The target is large ribosomal subunit protein uL30 from Micrococcus luteus: MFESTRKNIQPSDATLVITQTRGVTGSKQNHRDTLRSLGLKRIGHQVTRKADAVTVGMVNTVPHLVSVEEVNNG

The starting binder is an antibody Fv: VH: QVQLVQSGAEVKKPGASVKVSCKAFGYTFTEYLIHWVRQAPGQGLEWVGWISTFTGLTRYAQKFQGRVTMTRDTSISTAYMELSRLRSDDTAVYYCARMPPSPDVPMDSWGQGTMVTVSS VL: DIQMTQSPSSVSASVGDRVTIACQASQYIEDYLNWYQQRPGKAPQLLIYAASTLFSGVPSRFSGSGSGTDFTLTINSLQPEDFATYYCQQEGELPFTFGGGTKLEIK

Structure prediction before any mutation:
Amino acid sequence: MFESTRKNIQPSDATLVITQTRGVTGSKQNHRDTLRSLGLKRIGHQVTRKADAVTVGMVNTVPHLVSVEEVNNG
Amino acid sequence: QVQLVQSGAEVKKPGASVKVSCKAFGYTFTEYLIHWVRQAPGQGLEWVGWISTFTGLTRYAQKFQGRVTMTRDTSISTAYMELSRLRSDDTAVYYCARMPPSPDVPMDSWGQGTMVTVSS
Amino acid sequence: DIQMTQSPSSVSASVGDRVTIACQASQYIEDYLNWYQQRPGKAPQLLIYAASTLFSGVPSRFSGSGSGTDFTLTINSLQPEDFATYYCQQEGELPFTFGGGTKLEIK
Repeated sequence: MFESTRKNIQPSDATLVITQTRGVTGSKQNHRDTLRSLGLKRIGHQVTRKADAVTVGMVNTVPHLVSVEEVNNG
Repeated sequence: QVQLVQSGAEVKKPGASVKVSCKAFGYTFTEYLIHWVRQAPGQGLEWVGWISTFTGLTRYAQKFQGRVTMTRDTSISTAYMELSRLRSDDTAVYYCARMPPSPDVPMDSWGQGTMVTVSS
Repeated sequence: DIQMTQSPSSVSASVGDRVTIACQASQYIEDYLNWYQQRPGKAPQLLIYAASTLFSGVPSRFSGSGSGTDFTLTINSLQPEDFATYYCQQEGELPFTFGGGTKLEIK
């Protein structure tokens, strides 16, 4: 059995690397708009953003469409 | 002068493993994802998976899950694909290809291919 | 998985001809469709992405069209270097999948 666990990201000073891992076809408009606001246009696209409250909110809205990795060391 | 140079041809027996390398030249290695695509003799193309060279994140096609491992060494700008428990239908040319970070362009440069032959 | 069906599987044509290759996706993929050219013994090379956008350096005799599930690659005024195999590839979902290929041969 696969465990489906989605870690909620909290705002921080960390840098996030956000990768689109699922396609948008069949997604609701708010999920599509969230990917657009993150700057993600296709599967495999990565963006780097600060873990501010707005970015964290967007990532947590689409946990099924993106993979998030924190890159610390500032 | 972007170039991806792959390791040489391999002949393996069933049950063995193979590790193919892909060394990048002429660009910043960590800015691009590396995909692996294979082609059996006389056949079409099959996506195996990708690795983010920046973070190490991988995604594999389900049929290879559990048998493939993709890694990279950023100090020498090299990506690797290891395929284990080989069988005869794994005989193929294995290509690496980079995918740029720019939002629209897919796999824009390919290595020359590595022939892997699996026979008893 | 999304299955990609190309037709025809092969075509014979002469230099100067116009050739059309079709590609159909088993599910709606919007315009997430790429075309590759593979010359014998060589790696594939990107021709067209996003269904209709020519990759840098690709001659204007190549064009792509379509959206949704039905896509077309057109080659106008065939040149000797165009005799190759052509693959469509979807990036609408993982795993990425390719069409079976269309081999373009000199008549």

The site spans target strands (V17, T19, G44 to Q46, S67, E69), loops (T21 to T25, K41 to I43) and helical R32. Binder residues are marked heavy-chain or light-chain and numbered sequentially along each chain; unmarked residues are the target's. All structures and binding outcomes here are computed, not measured.

## Mutant 1

Light-chain Y32F removes the hydroxyl from a tyrosine that touches V24 and R42 and hydrogen-bonds to the K41 backbone. Predicted binding is about as strong as in the starting design, which remains the incumbent. Phenylalanine keeps only V24, suggesting that the other contacts are dispensable or offset elsewhere.

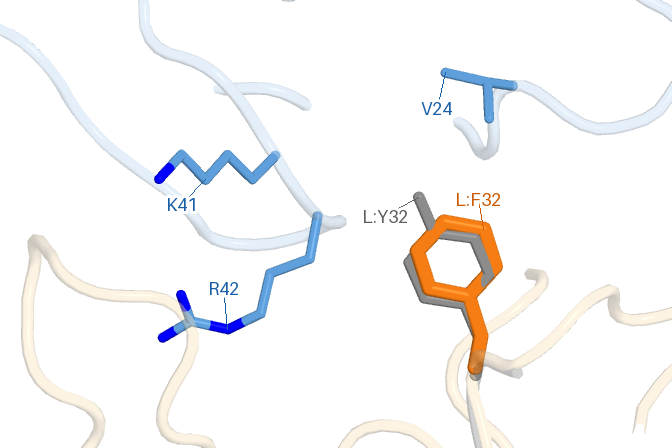
Light-chain Y32F, old side chain gray and new orange, with target V24, K41 and R42 in blue. Each close-up shows one of several predicted models, with close polar atoms joined by dashes; some don't hold up in repeat predictions, and the text doesn't count them.

## Mutant 2

Heavy-chain L57Y+D104K comes with light-chain E30H. The leucine rests on T19 and S67, the aspartate grazes K41 and R42, and the glutamate hydrogen-bonds to T25 and salt-bridges R32. Computed verdict: a greatly impaired binder.

Tyrosine contacts T21, S67 and E69, and the lysine's backbone bonds to R42, but histidine only brushes V24 and T25. Losing two acids near basic target residues may be costly, though no mutation is isolated.

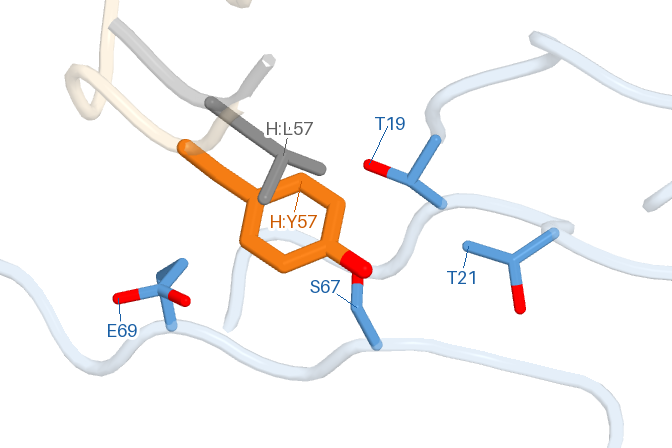
Heavy-chain L57Y with target T19, T21, S67 and E69.

## Mutant 3

Heavy-chain T55R replaces a threonine that lies against V17 and hydrogen-bonds to E69. The mutant is modelled as a weaker binder than the incumbent. Arginine touches E69 without a salt bridge and loses V17, while heavy-chain L57 leaves T19 and S67. Its bulk probably unsettles this patch.

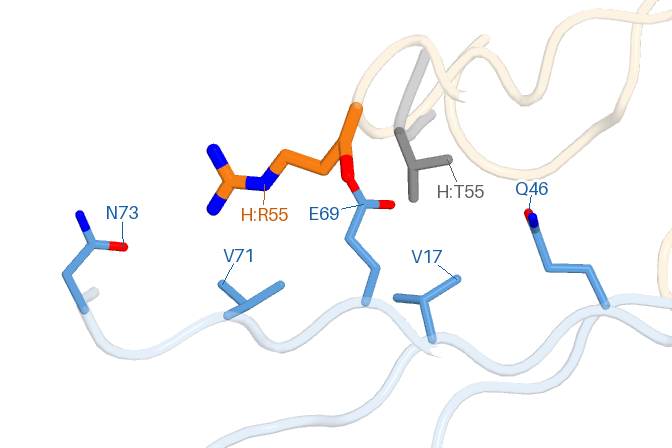
Heavy-chain T55R with target V17, Q46 and E69.

## Mutant 4

Heavy-chain M99Q+P101T+S102T alters CDR-H3, where methionine contacts G44, proline grazes H45, and serine grazes R42 and H45. With these mutations, binding is predicted to go up, and the mutant becomes the incumbent.

Glutamine hydrogen-bonds to the I43 backbone, heavy-chain T101 pairs backbone to backbone with Q46, and the heavy-chain T102 backbone bonds to H45. Replacing proline frees an amide NH, which plausibly helps the loop engage the strand, but the credit belongs to the set.

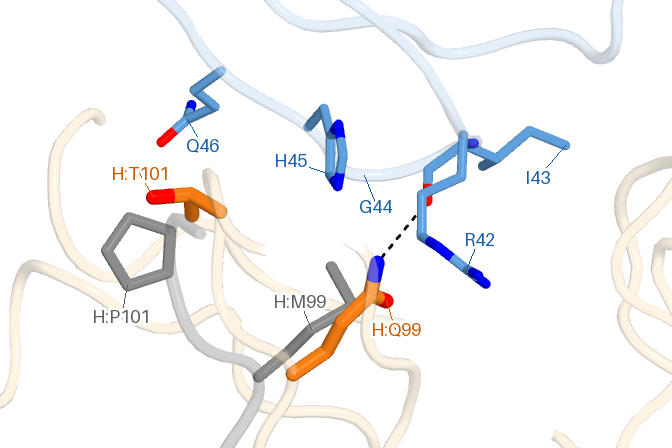
Heavy-chain M99Q+P101T with target R42 through Q46.

## Mutant 5

Light-chain Y32F returns on the new incumbent, whose tyrosine still contacts V24, R42 and the K41 backbone. Modelled binding is about as strong as before. Phenylalanine again retains only V24, so the hydroxyl appears optional in both backgrounds.

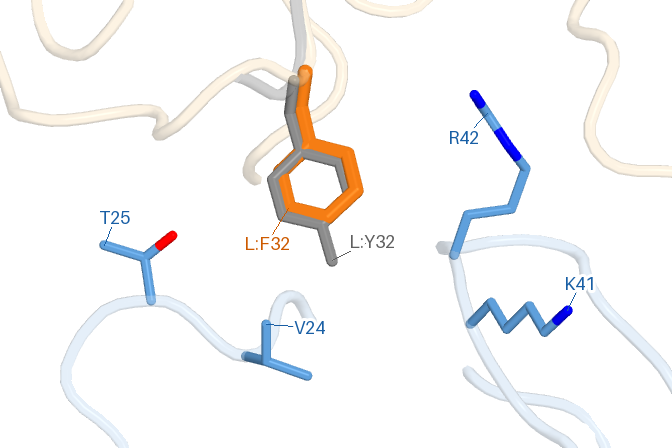
Light-chain Y32F with target V24, T25, K41 and R42.

## Mutant 6

Light-chain I29H changes an isoleucine that scarcely reaches T25. Predicted verdict: an impaired binder. Histidine is equally peripheral, so direct contacts do not explain the loss. Isoleucine may support the shape of CDR-L1.

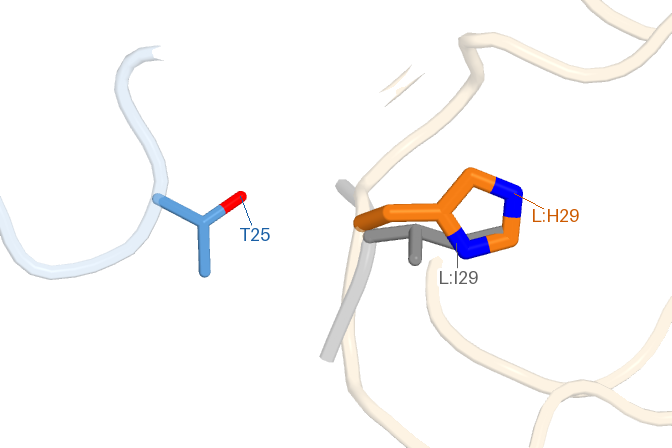
Light-chain I29H with target T25.

## Mutant 7

Light-chain E91D shortens an acid that salt-bridges R42. This mutant is computed to be the slightly stronger binder and becomes the incumbent. Aspartate keeps the bridge and adds no contact; perhaps its shorter side chain gives up less freedom in pairing.

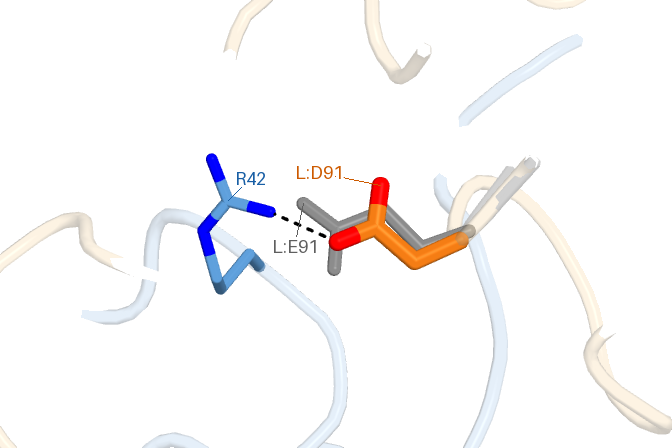
Light-chain E91D with target R42.

## Mutant 8

Heavy-chain T53P+T101L+D104Y replaces, respectively, a threonine without steady target contact, the threonine paired with Q46, and an aspartate now salt-bridged to R42. Applied together, they send predicted binding sharply down.

Proline stays off the target, and leucine touches Q46 without the backbone pairing. Tyrosine reaches G39, K41, R42 and H45 but cannot form a salt bridge. The lost polar interactions or a proline-strained CDR-H2 could be responsible.

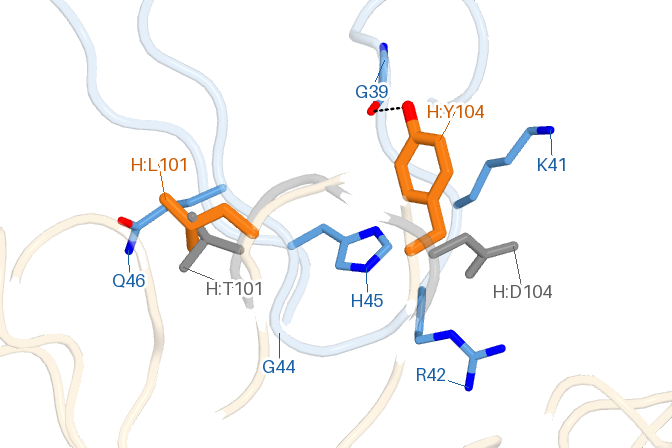
Heavy-chain T101L+D104Y with target G39, K41, R42, H45 and Q46.

## Mutant 9

Heavy-chain T55M joins light-chain I29L+L94S. The threonine contacts F2, V17 and E69, the isoleucine grazes T25, and the leucine sits against I43. Binding is expected to be weaker than the incumbent's.

Methionine trades F2 for V71, the new leucine remains marginal, and serine hardly reaches I43. Reduced hydrophobic cover on I43 is one plausible cause among the three changes.

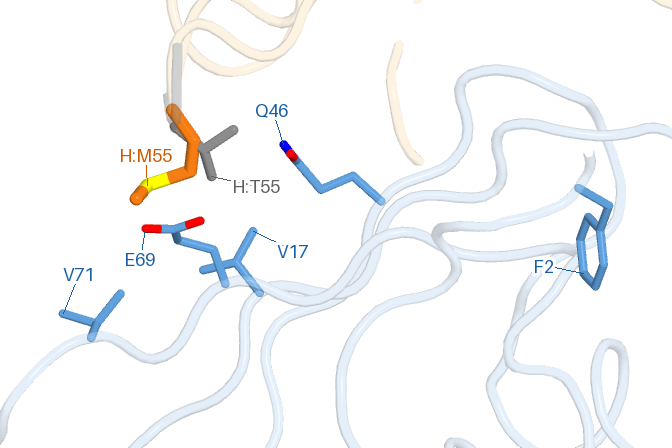
Heavy-chain T55M with target F2, V17, E69 and V71.

## Mutant 10

Heavy-chain L57N puts an amide in place of the leucine on T19 and S67. Modelled verdict: a severely impaired binder. Asparagine leaves both and hydrogen-bonds to E69, apparently a poor exchange for leucine's nonpolar fit on the strands.

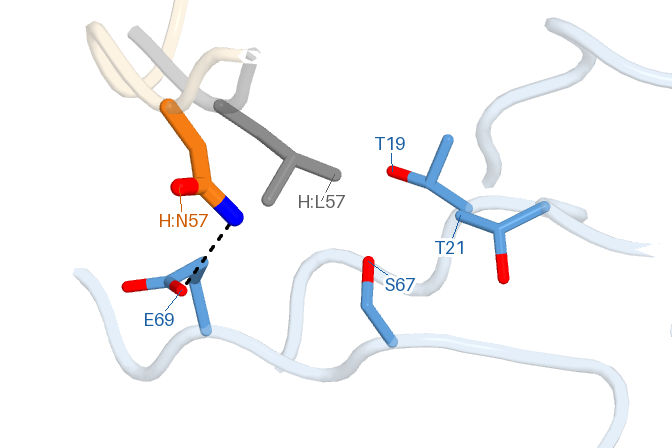
Heavy-chain L57N with target T19, T21, S67 and E69.

## Mutant 11

Heavy-chain P103S replaces a proline whose backbone hydrogen-bonds to H45. The mutant is predicted to bind slightly more strongly and takes over as incumbent. Serine keeps that bond, while heavy-chain T55 regains its E69 hydrogen bond and light-chain Y32 its V24 contact. A less constrained loop may let the interface settle.

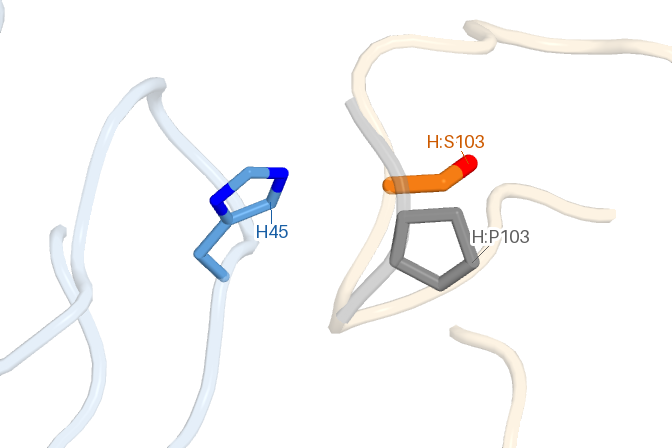
Heavy-chain P103S with target H45.

## Mutant 12

Heavy-chain R59Q removes the charge from a residue leaning on T21. Computed binding stays roughly flat, and the incumbent stands. Glutamine also meets T21, so the charge seems unnecessary.

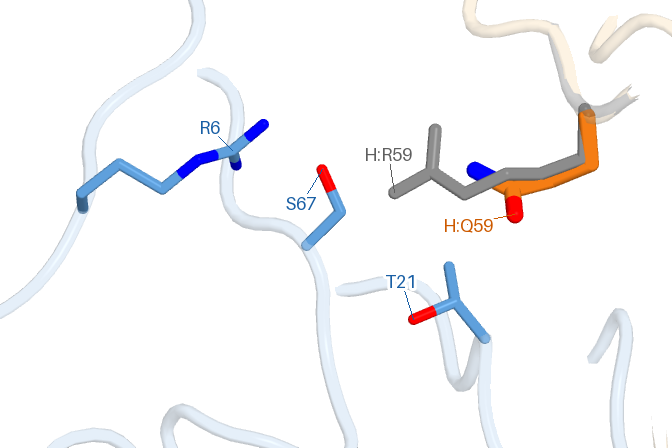
Heavy-chain R59Q with target R6, T21 and S67.

## Mutant 13

Heavy-chain P100T exchanges a proline that only skims H45. Predicted binding is about as strong as the incumbent's, so proline stays. Threonine likewise skims H45, suggesting that removing a CDR-H3 proline is not automatically useful.

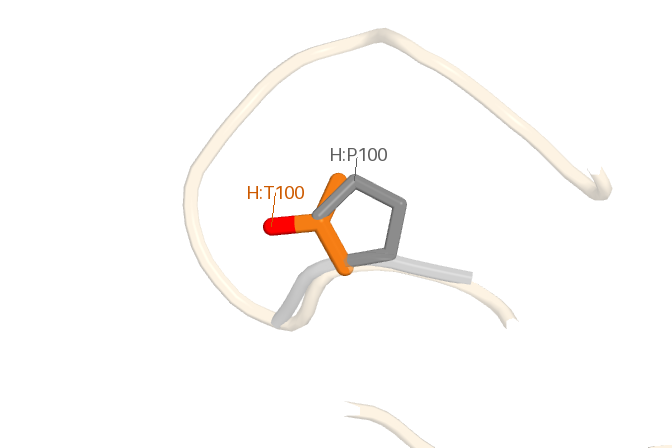
Heavy-chain P100T, with no target residue near enough to draw.

## Mutant 14

Heavy-chain T101K replaces the threonine that lies against Q46 and pairs with its backbone. Predicted verdict: an equivalent binder, not carried forward. Lysine preserves both interactions and adds a hydrogen bond to Q46. The backbone pairing probably matters more than the side chain.

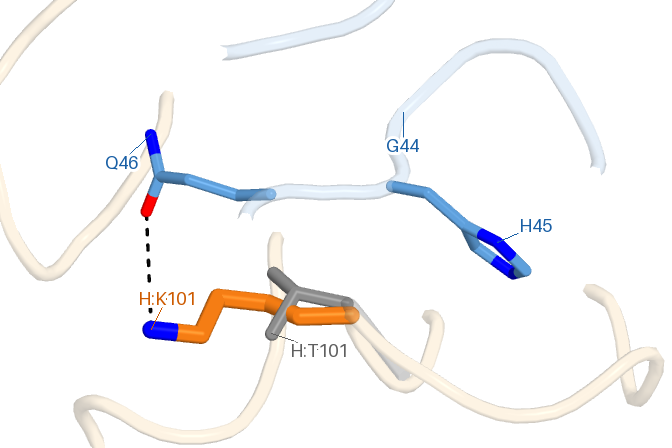
Heavy-chain T101K with target G44, H45 and Q46.

## Mutant 15

Heavy-chain F54L swaps out an aromatic ring resting on V17. The mutant is modelled as neither stronger nor weaker, and the incumbent stays. Leucine still covers V17, so a smaller hydrophobic group appears sufficient.

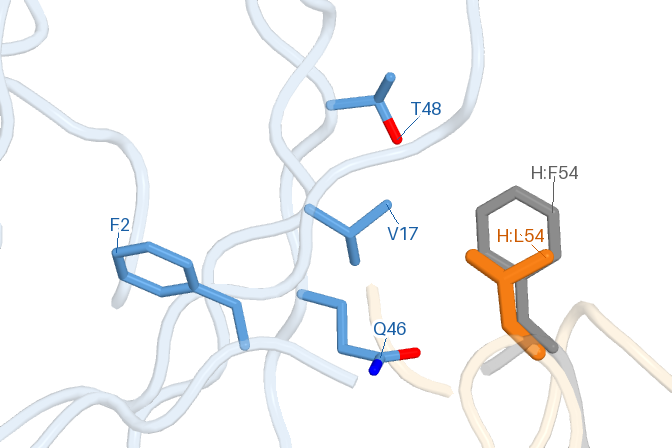
Heavy-chain F54L with target F2, V17, Q46 and T48.

## The resulting design

The best design carries heavy-chain M99Q+P101T+S102T+P103S and light-chain E91D, and is predicted to bind far better than the start, with a confidently modelled interface.

Its sequence is: VH: QVQLVQSGAEVKKPGASVKVSCKAFGYTFTEYLIHWVRQAPGQGLEWVGWISTFTGLTRYAQKFQGRVTMTRDTSISTAYMELSRLRSDDTAVYYCARQPTTSDVPMDSWGQGTMVTVSS VL: DIQMTQSPSSVSASVGDRVTIACQASQYIEDYLNWYQQRPGKAPQLLIYAASTLFSGVPSRFSGSGSGTDFTLTINSLQPEDFATYYCQQDGELPFTFGGGTKLEIK

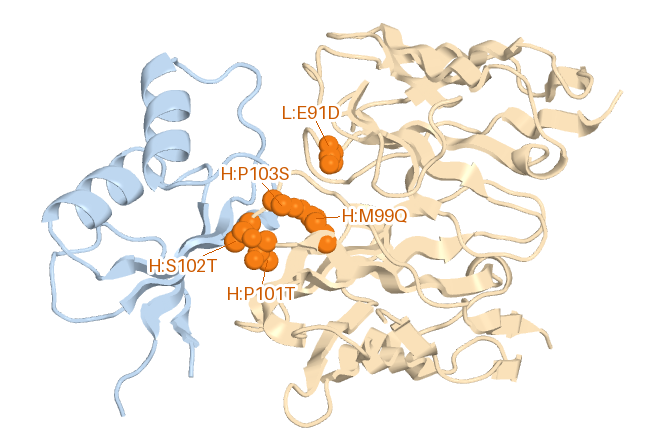
The final complex, target pale blue and binder pale orange, with side chains that differ from the start as orange spheres.

The predictions favor a CDR-H3 that hydrogen-bonds along target I43 to Q46, through the heavy-chain Q99 side chain and the backbones of heavy-chain T101 and S103. Acids face the target's basic residues: heavy-chain D104 at K41 and R42, light-chain D91 at R42, light-chain E30 at R32, and the untested light-chain E93 at R22.

They also favor compact threonine at heavy-chain 55, leucine at heavy-chain 57, and hydrophobic cover for V17 from heavy-chain 54 and for I43 from light-chain L94 and F96. Light-chain 32 and heavy-chain 54, 59 and 100 tolerate the substitutions tried. The mutations to avoid are heavy-chain L57N and T55R and light-chain I29H. On the less certain evidence of combined mutations, the predictions also disfavor giving up the interface acids, the Q46 backbone pairing or the cover on I43.